Side-chain edits in an antibody Fv directed at a Cobetia AlpA family phage regulatory protein

Target sequence: MSDTAQALHSEHELRFITTNELIEKTSLSRSKLYKLRNEDPNFPKPIKLGREELRTCQIRWVESEIDQWMTQRMATRG

Starting heavy and light variable domains: VH: EVQLVESGGGLVQPGGSLRLSCAASGFTFSSFWMSWVRQAPGKGLEWVANITASTGTTYYLDSLKGRFTISRDNAKNSLYLQMNSLRAEDTAVYYCARELDDENIKDAPWGQGTLVTVSS VL: DIQMTQSPSSLSASVGDRVTITCRASQGIDDNLAWYQQKPGKAPKLLLYAAEVLQSGVPSRFSGSGSGTDFTLTISSLQPEDFATYYCQQHFDYPYTFGQGTKVEIK

Folding the sequences together gives this model.
């Protein structure tokens, strides 16, 4: 990738987003995102911030992975 | 100190309208989802509506859709509830609340409420 | 709509008693459940979120458990300031429904 949109994308800040930000970004409800997380093998997995075994372990989503997933959904429409 | 202060409640006749306001302070208002919850006298809590932080997307209890409109003005740190075609069953204390976001481990504060009485 | 059913609707207890309140969802909500305490004439106060995580400043005698459809709030040793009405609320799907409440009264 040269000086195109992909180069700009790779130089963008790495951004973690919360589940509320993901709901707002995708316009999908919490229940729909729960189903996607469990049923769609292509849906991004969340990042755990801390000890994974702890119930209080915070999660985040990588925004570029969500963007890529949304782009793939656009390509399969029709 | 996080504060939410509701105003605009009062006595109104059936079919009338009221606009509730909620003044927020002590936090970055524009970053949080906000909601209205009501409680009829002697009754339990009933979720009314919420509004998202960035896009201002709104959701309503189905029975209130079309009569009630939630809105926000981030420049004024204010949340609003426009209530039209009011009925006796809308009589309640209306609370403004900062919506729970369990991934940020922050409090979910509520205002003290404002009373709306719909009566002839 | 997801219905939230609390049990019991009311109870009487003495200071020092262990109190248990249950909340049942009509469908699975994972851990998207909060517990609130409301004293007469006051706004509700968040006690727990994510079913079992204590909100900051809430005494450790409060605890929560459950996932899916069945949830429990426990007060291990009831104190005078705990006489209040308790509500559960789900945040899994719209509308974000509350349980009908459980009033805890002094015996």
């Amino acid at each position: 990738m040269s000086d195109t949109a992909q180069a700009l994308h790779s130089e963008h800040e790495l951004r973690f987003i919360t589940t509320n930000e993901l709901i707002e970004k995708t316009s999908l409800s919490r229940s729909k995102l729960y189903k996607l997380r469990n049923e769609d093998p292509n849906f991004p997995k969340p990042i755990k911030l801390g000890r994974e075994e702890l119930r209080t372990c915070q999660i985040r989503w990588v925004e570029s992975e969500i963007d890529q997933w949304m782009t793939q959904r656009m390509a399969t429409r029709g | 100190e996080v504060q939410l202060v509701e105003s605009g409640g009062g006595l109104v006749q059936p079919g009338g309208s009221l606009r509730l306001s909620c003044a927020a302070s002590g936090f970055t208002f524009s970053s949080f989802w906000m909601s209205w919850v009501r409680q009829a006298p002697g009754k339990g809590l009933e979720w009314v509506a919420n509004i998202t932080a960035s896009t201002g997307t709104t959701y309503y209890l189905d029975s209130l859709k079309g009569r009630f409109t939630i809105s926000r003005d981030n420049a004024k740190n204010s949340l609003y509830l426009q209530m039209n075609s009011l009925r006796a069953e809308d009589t309640a204390v209306y609370y403004c609340a900062r919506e729970l976001d369990d991934e940020n481990i922050k409090d979910a504060p509520w205002g003290q409420g404002t009373l709306v009485t719909v009566s002839s | 709509d997801i219905q939230m059913t609390q049990s019991p609707s009311s109870l009487s207890a003495s200071v020092g008693d262990r109190v248990t309140i249950t909340c049942r969802a009509s469908q699975g909500i994972d851990d998207n459940l909060a517990w609130y305490q409301q004293k007469p004439g006051k706004a509700p106060k968040l006690l727990l979120y994510a079913a079992e995580v204590l909100q900051s400043g809430v005494p450790s005698r409060f605890s929560g458990s459950g996932s899916g459809t069945d949830f429990t709030l426990t007060i291990s040793s009831l104190q005078p300031e705990d006489f209040a009405t308790y509500y559960c609320q789900q945040h899994f799907d719209y509308p974000y429904t509350f349980g009908q409440g459980t009033k805890v009264e002094i015996k």

The site on the target spans helical residues Thr19 to Lys25 and Arg30 to Asn38, with Thr18 and the loop and strand from Arg55 to Trp61. Binder residues are marked heavy or light and numbered sequentially along each chain. All structures and all gains, losses and ties are computed estimates, not measurements. Each design is compared with the baseline, the best design so far.

1. Heavy Thr55Pro and light Asp30Asn/Asn32Asp alter CDR-H2 and CDR-L1 of the starting Fv, which has no reliable pose from which to read contacts. With these edits, the binder is predicted to grip the target worse. Its placement is also uncertain, so the loss is unexplained.

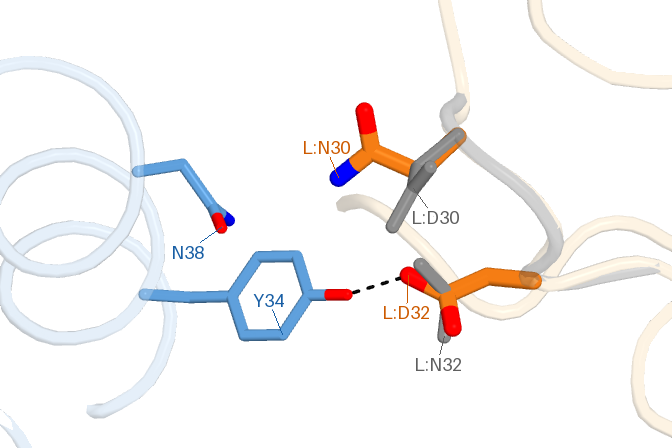
Light Asp30Asn/Asn32Asp near target Tyr34 and Asn38, with the old binder laid onto the new pose (old side chains gray, new orange, target residues blue). Throughout, dashed lines are the polar contacts of just the one model drawn; the text counts only contacts that most of the models share.

2. Light Asp30Tyr alone replaces a CDR-L1 carboxylate with no assignable contacts. The variant is predicted to bind more strongly and becomes the baseline. A credible pose emerges with light Tyr30 against target Tyr34, suggesting that contact between the rings helps anchor the light chain.

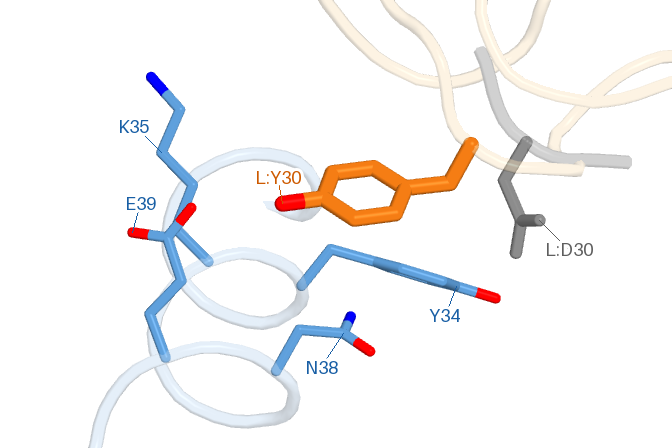
Light Asp30Tyr with target Tyr34, Lys35 and Asn38.

3. Heavy Trp33Glu replaces a CDR-H1 indole that lies against target Asn20, Ile23 and Glu24 and hydrogen-bonds to Glu24. Computed binding comes out far weaker than for the baseline. The pose becomes unreliable, plausibly because a broad packing surface and a hydrogen-bond donor give way to a negative charge beside target Glu24.

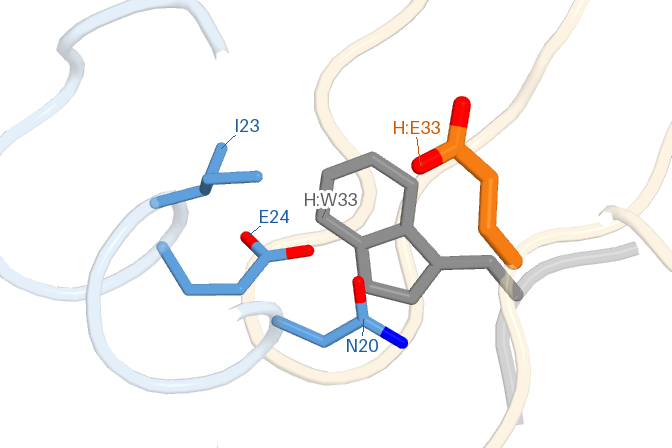
Heavy Trp33Glu with target Asn20, Ile23 and Glu24.

4. Light Tyr30Trp enlarges the ring resting on target Tyr34. With this edit, the binder is expected to grip about the same, and light Tyr30 stays. The indole contacts target Tyr34 and also Asn38, so either ring appears sufficient.

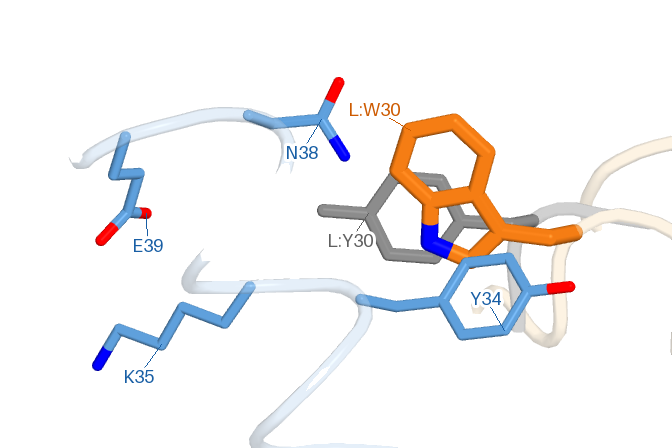
Light Tyr30Trp with target Tyr34 and Asn38.

5. Heavy Asp101Asn and light Tyr30Arg/Phe92Tyr come together. Heavy Asp101, in CDR-H3, hydrogen-bonds to target Thr18 and Asn20, and light Tyr30 meets target Tyr34. Light Phe92, in CDR-L3, covers target Ser31 and Tyr34 and shares a backbone hydrogen bond with Ser31. The variant is predicted to bind much less strongly. No dependable pose remains, and any of the three disturbed contact points could be responsible.

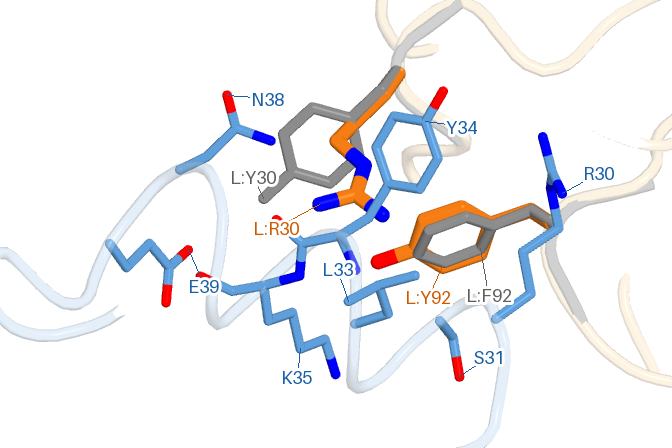
Light Tyr30Arg/Phe92Tyr, laid onto the earlier design's pose, near target Arg30, Ser31 and Tyr34.

6. Heavy Glu103Lys and light Tyr30Asp/His91Asn alter a CDR-H3 residue that touches target Thr18 and forms a salt bridge with Arg60, the ring on target Tyr34, and a CDR-L3 residue whose backbone bonds to target Arg30. Modelled binding comes out weaker than for the baseline. The salt bridge disappears, although all three positions keep a contact and heavy Asp101 and Asp102 gain packing on target Thr18. Losing the ring or the bridge may be the cost.

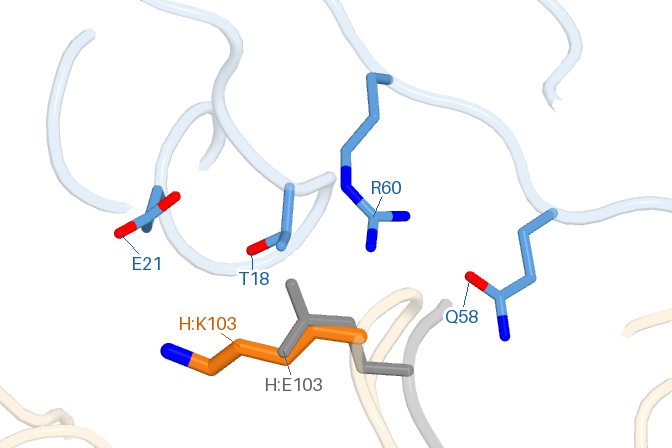
Heavy Glu103Lys with target Thr18, Glu21 and Arg60.

7. Heavy Ala53Gln lengthens a CDR-H2 residue whose backbone hydrogen-bonds to target Glu24. With this edit, the predicted grip is worse. The pose is uncertain; the longer side chain may disturb the loop's approach to that carboxylate.

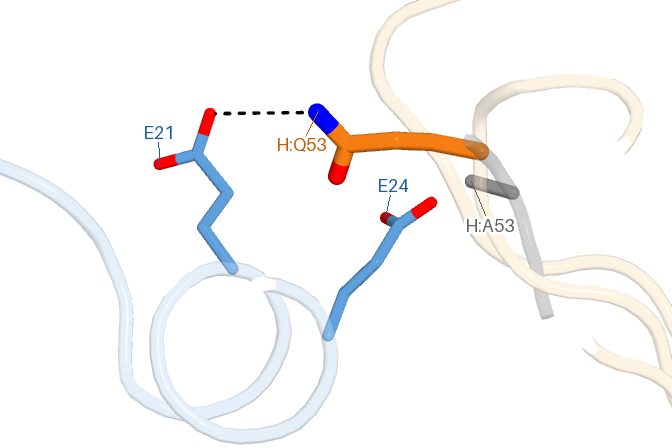
Heavy Ala53Gln with target Glu21 and Glu24.

8. Light Phe92Ser removes the ring covering target Ser31 and Tyr34. The variant is expected to bind less strongly. The backbone bond to target Ser31 survives, but the packing at this position is lost. New contacts from light Tyr30, Asn32 and Asp93 to target Ser31, Arg30 and Ser29, respectively, apparently cannot make up for it.

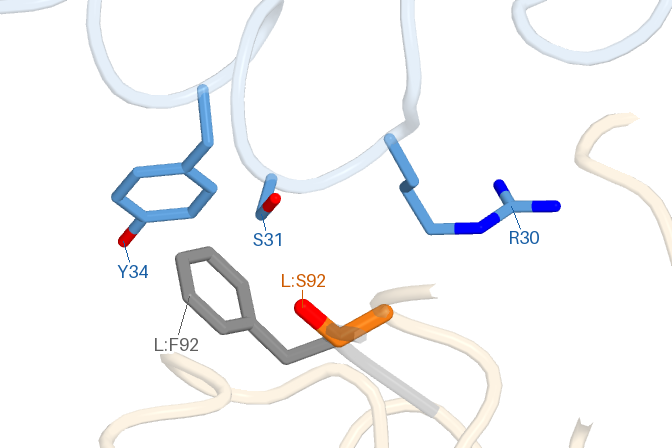
Light Phe92Ser with target Arg30, Ser31 and Tyr34.

9. Heavy Ser54Asn/Thr55Ala and light Phe92Ala change two CDR-H2 residues that hydrogen-bond to target Glu24, along with the ring on target Ser31 and Tyr34. Computed binding comes out far weaker than for the baseline. The Fv has no convincing placement. Removing the heavy Thr55 hydroxyl and the light-chain ring may loosen both sides of the interface, though no edit is isolated.

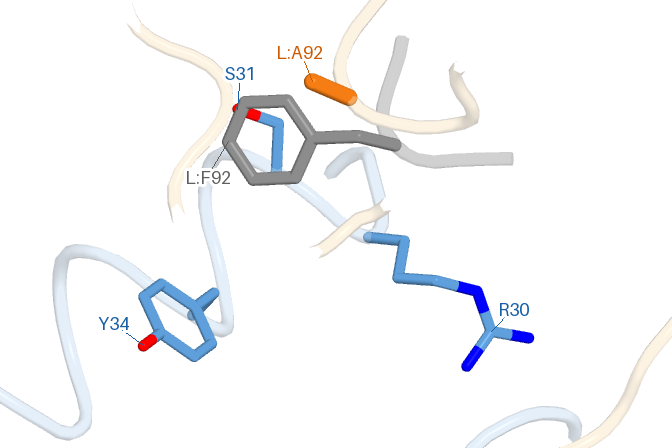
Light Phe92Ala with target Arg30, Ser31 and Tyr34.

10. Heavy Trp33Asp puts a short acid in place of the indole on target Asn20, Ile23 and Glu24. With this edit, the binder is predicted to grip far worse. As with glutamate, the pose is unreliable, and lost packing cannot be separated from possible charge repulsion.

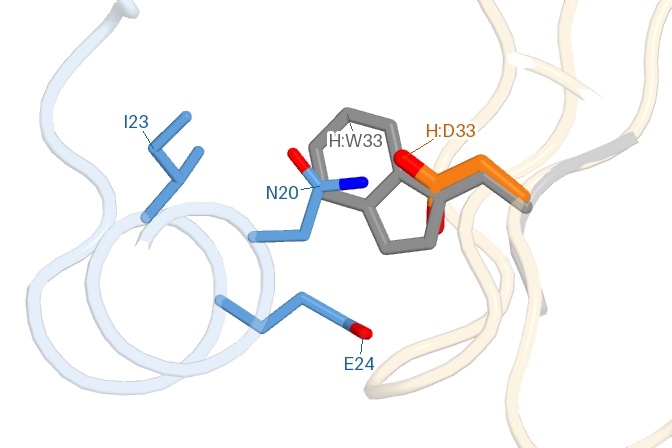
Heavy Trp33Asp, laid onto the earlier design's pose, near target Asn20, Ile23 and Glu24.

11. Light Phe92Lys substitutes a flexible cation for the ring on target Ser31 and Tyr34. The variant is expected to bind much less strongly. Its pose is not trustworthy, but a positive charge near target Arg30 would plausibly suit this patch poorly.

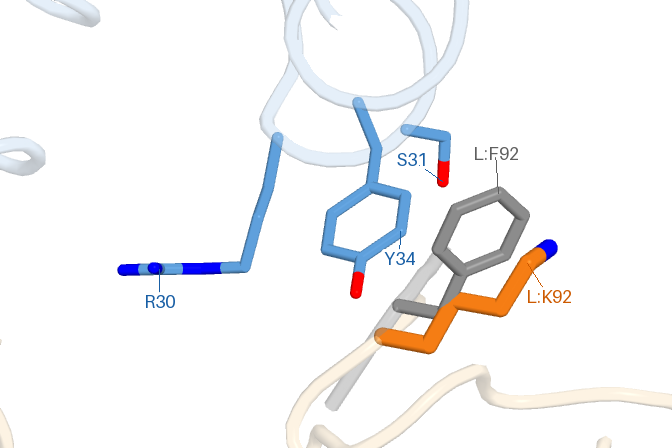
Light Phe92Lys with target Arg30, Ser31 and Tyr34.

12. Light Phe92Leu exchanges the same ring for a branched aliphatic side chain. Modelled binding comes out stronger than for the baseline, and the edit is carried forward. Leucine gives up the backbone bond but packs against target Arg30 as well as Ser31 and Tyr34, while heavy Ser54 gains a hydrogen bond to target Glu24. Nonpolar shape seems to matter more here than aromaticity.

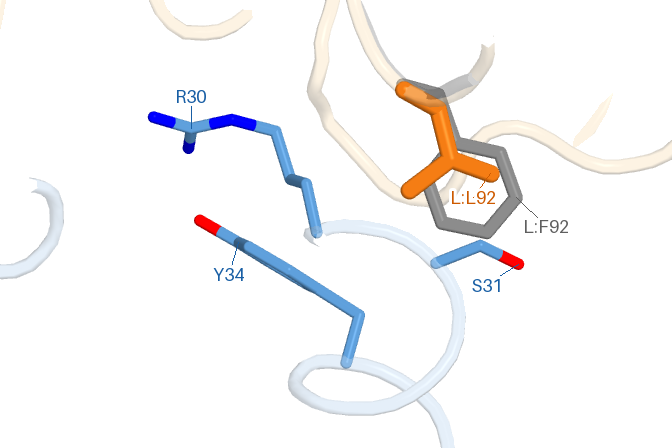
Light Phe92Leu with target Arg30, Ser31 and Tyr34.

13. Light Asp93Gln neutralizes a CDR-L3 residue that only grazes target Ser31. With this edit, the predicted grip is worse. Glutamine is just as peripheral. Heavy Ser54 loses its added bond to target Glu24, while heavy Asp102 and Glu103 gain contact with target Thr18; these distant shifts offer no clear explanation.

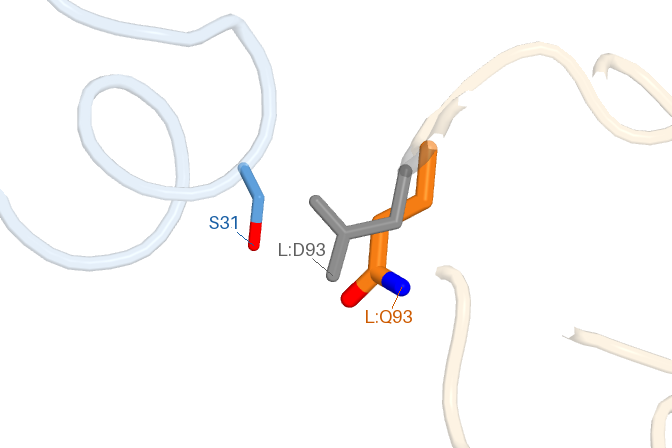
Light Asp93Gln with target Ser31.

14. Heavy Ser54Arg and light His91Gln/Leu92Phe alter a serine bonded to target Glu24, a histidine skimming target Arg30, and the leucine on target Arg30, Ser31 and Tyr34. The variant is predicted to bind less strongly. Heavy Arg54 keeps only the backbone bond to target Glu24, the light Gln91 backbone bonds to target Arg30, and light Val53 reaches target Arg55. Light Phe92 regains its backbone bond but lacks leucine's packing on target Arg30, which may contribute to the loss.

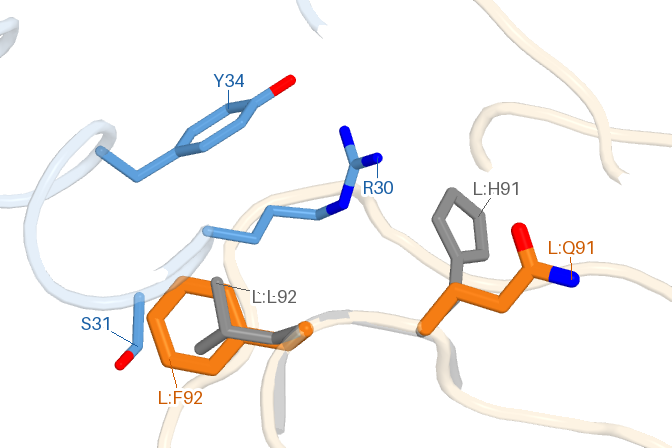
Light His91Gln/Leu92Phe with target Arg30, Ser31 and Tyr34.

15. Heavy Leu100Asn and light Asp31Ser/Leu92Phe change two residues in marginal contact with target Asn20 and Tyr34, respectively, plus the leucine on target Arg30, Ser31 and Tyr34. Computed binding comes out far weaker than for the baseline. Heavy Asn100 stays marginal, light Ser31 hydrogen-bonds to target Arg55, and light Phe92 packs only on target Ser31 and Tyr34. The contacts do not account for so large a drop.

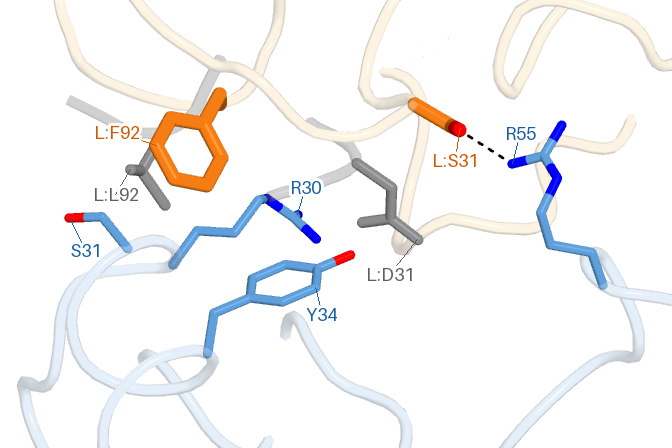
Light Asp31Ser/Leu92Phe with target Arg30, Ser31, Tyr34 and Arg55.

16. Heavy Ser54Arg/Glu103Lys and light His91Tyr replace the serine bonded to target Glu24, the salt-bridge partner of target Arg60, and the histidine at the edge of target Arg30. With these edits, the binder is predicted to grip better, and all three enter the baseline. Light Tyr91 packs on target Arg30, heavy Arg54 bonds to the target Glu24 backbone, and heavy Lys103 rests on target Thr18. Heavy Asp102 gains contacts with target Thr18 and Arg60, and light Leu54 a backbone bond with target Arg55. The salt bridge thus seems dispensable here. Tyrosine against arginine is an attractive explanation, but both heavy edits also occur in losing designs, and none of the three is tested alone.

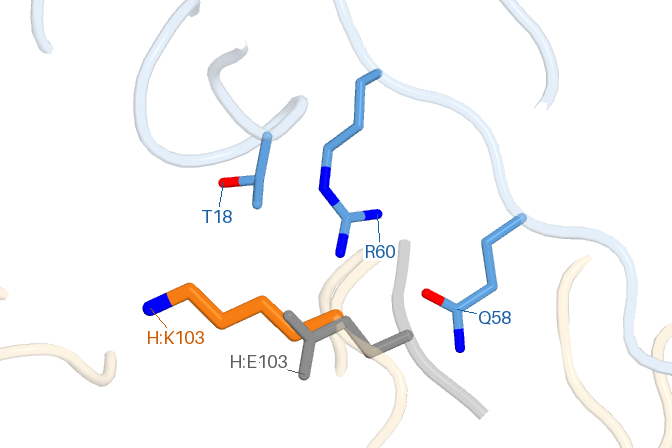
Heavy Glu103Lys with target Thr18, Gln58 and Arg60.

17. Heavy Gly56His and light Tyr30Gly/Leu92Val alter a CDR-H2 residue bordering target Glu24, the ring now on target Tyr34 and Asn38, and the leucine on target Arg30, Ser31 and Tyr34. The variant is expected to bind less strongly and is set aside. Heavy His56 and light Gly30 make little contact, and light Val92 reaches only target Ser31. Light Asn32 loses its bond to target Arg30 and its packing on Tyr34, though the light Tyr91 backbone gains a bond to Arg30. Uncovering target Tyr34 is a likely cause.

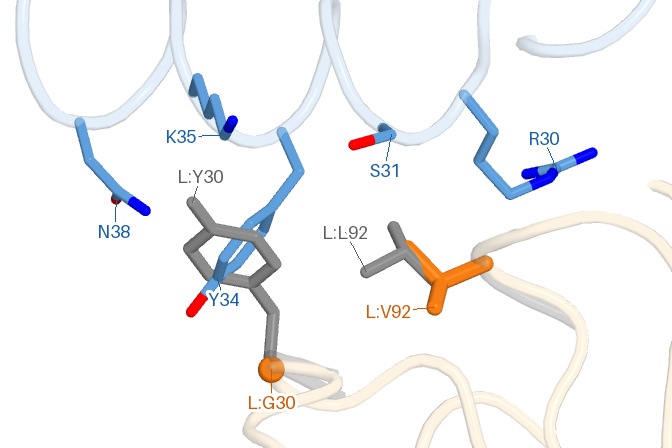
Light Tyr30Gly/Leu92Val with target Arg30, Ser31, Tyr34 and Asn38.

Design 16 is the best overall, carrying heavy Ser54Arg/Glu103Lys and light Asp30Tyr/His91Tyr/Phe92Leu. Its predicted binding is far stronger than that of the starting Fv, and its interface is modelled with moderate confidence.

Final sequences: VH: EVQLVESGGGLVQPGGSLRLSCAASGFTFSSFWMSWVRQAPGKGLEWVANITARTGTTYYLDSLKGRFTISRDNAKNSLYLQMNSLRAEDTAVYYCARELDDKNIKDAPWGQGTLVTVSS VL: DIQMTQSPSSLSASVGDRVTITCRASQGIYDNLAWYQQKPGKAPKLLLYAAEVLQSGVPSRFSGSGSGTDFTLTISSLQPEDFATYYCQQYLDYPYTFGQGTKVEIK

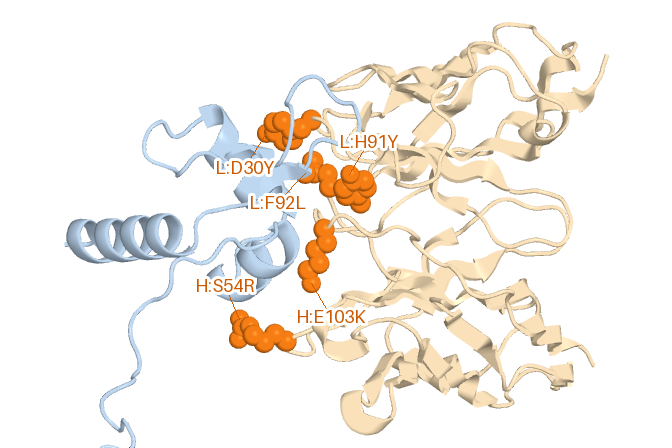
The final complex, with the target pale blue, the binder pale orange and side chains that differ from the start as orange spheres.

The predictions favor a binder that holds two helical patches. Around target Arg30, Ser31 and Tyr34, they favor an aromatic ring at light 30 and leucine at light 92, supported by light Asn32 and possibly by tyrosine at light 91. Around target Asn20, Ile23 and Glu24, they favor tryptophan at heavy 33 and a CDR-H2 loop, heavy 52 to 55, that offers backbone and hydroxyl hydrogen bonds to Glu24. Heavy Asp101 and Asp102 add polar contacts along target Thr18 to Asn20, and light Leu54 meets target Arg55, although these roles are not tested singly. The predictions disfavor acids at heavy 33, glutamine at heavy 53 or light 93, and serine or especially lysine at light 92.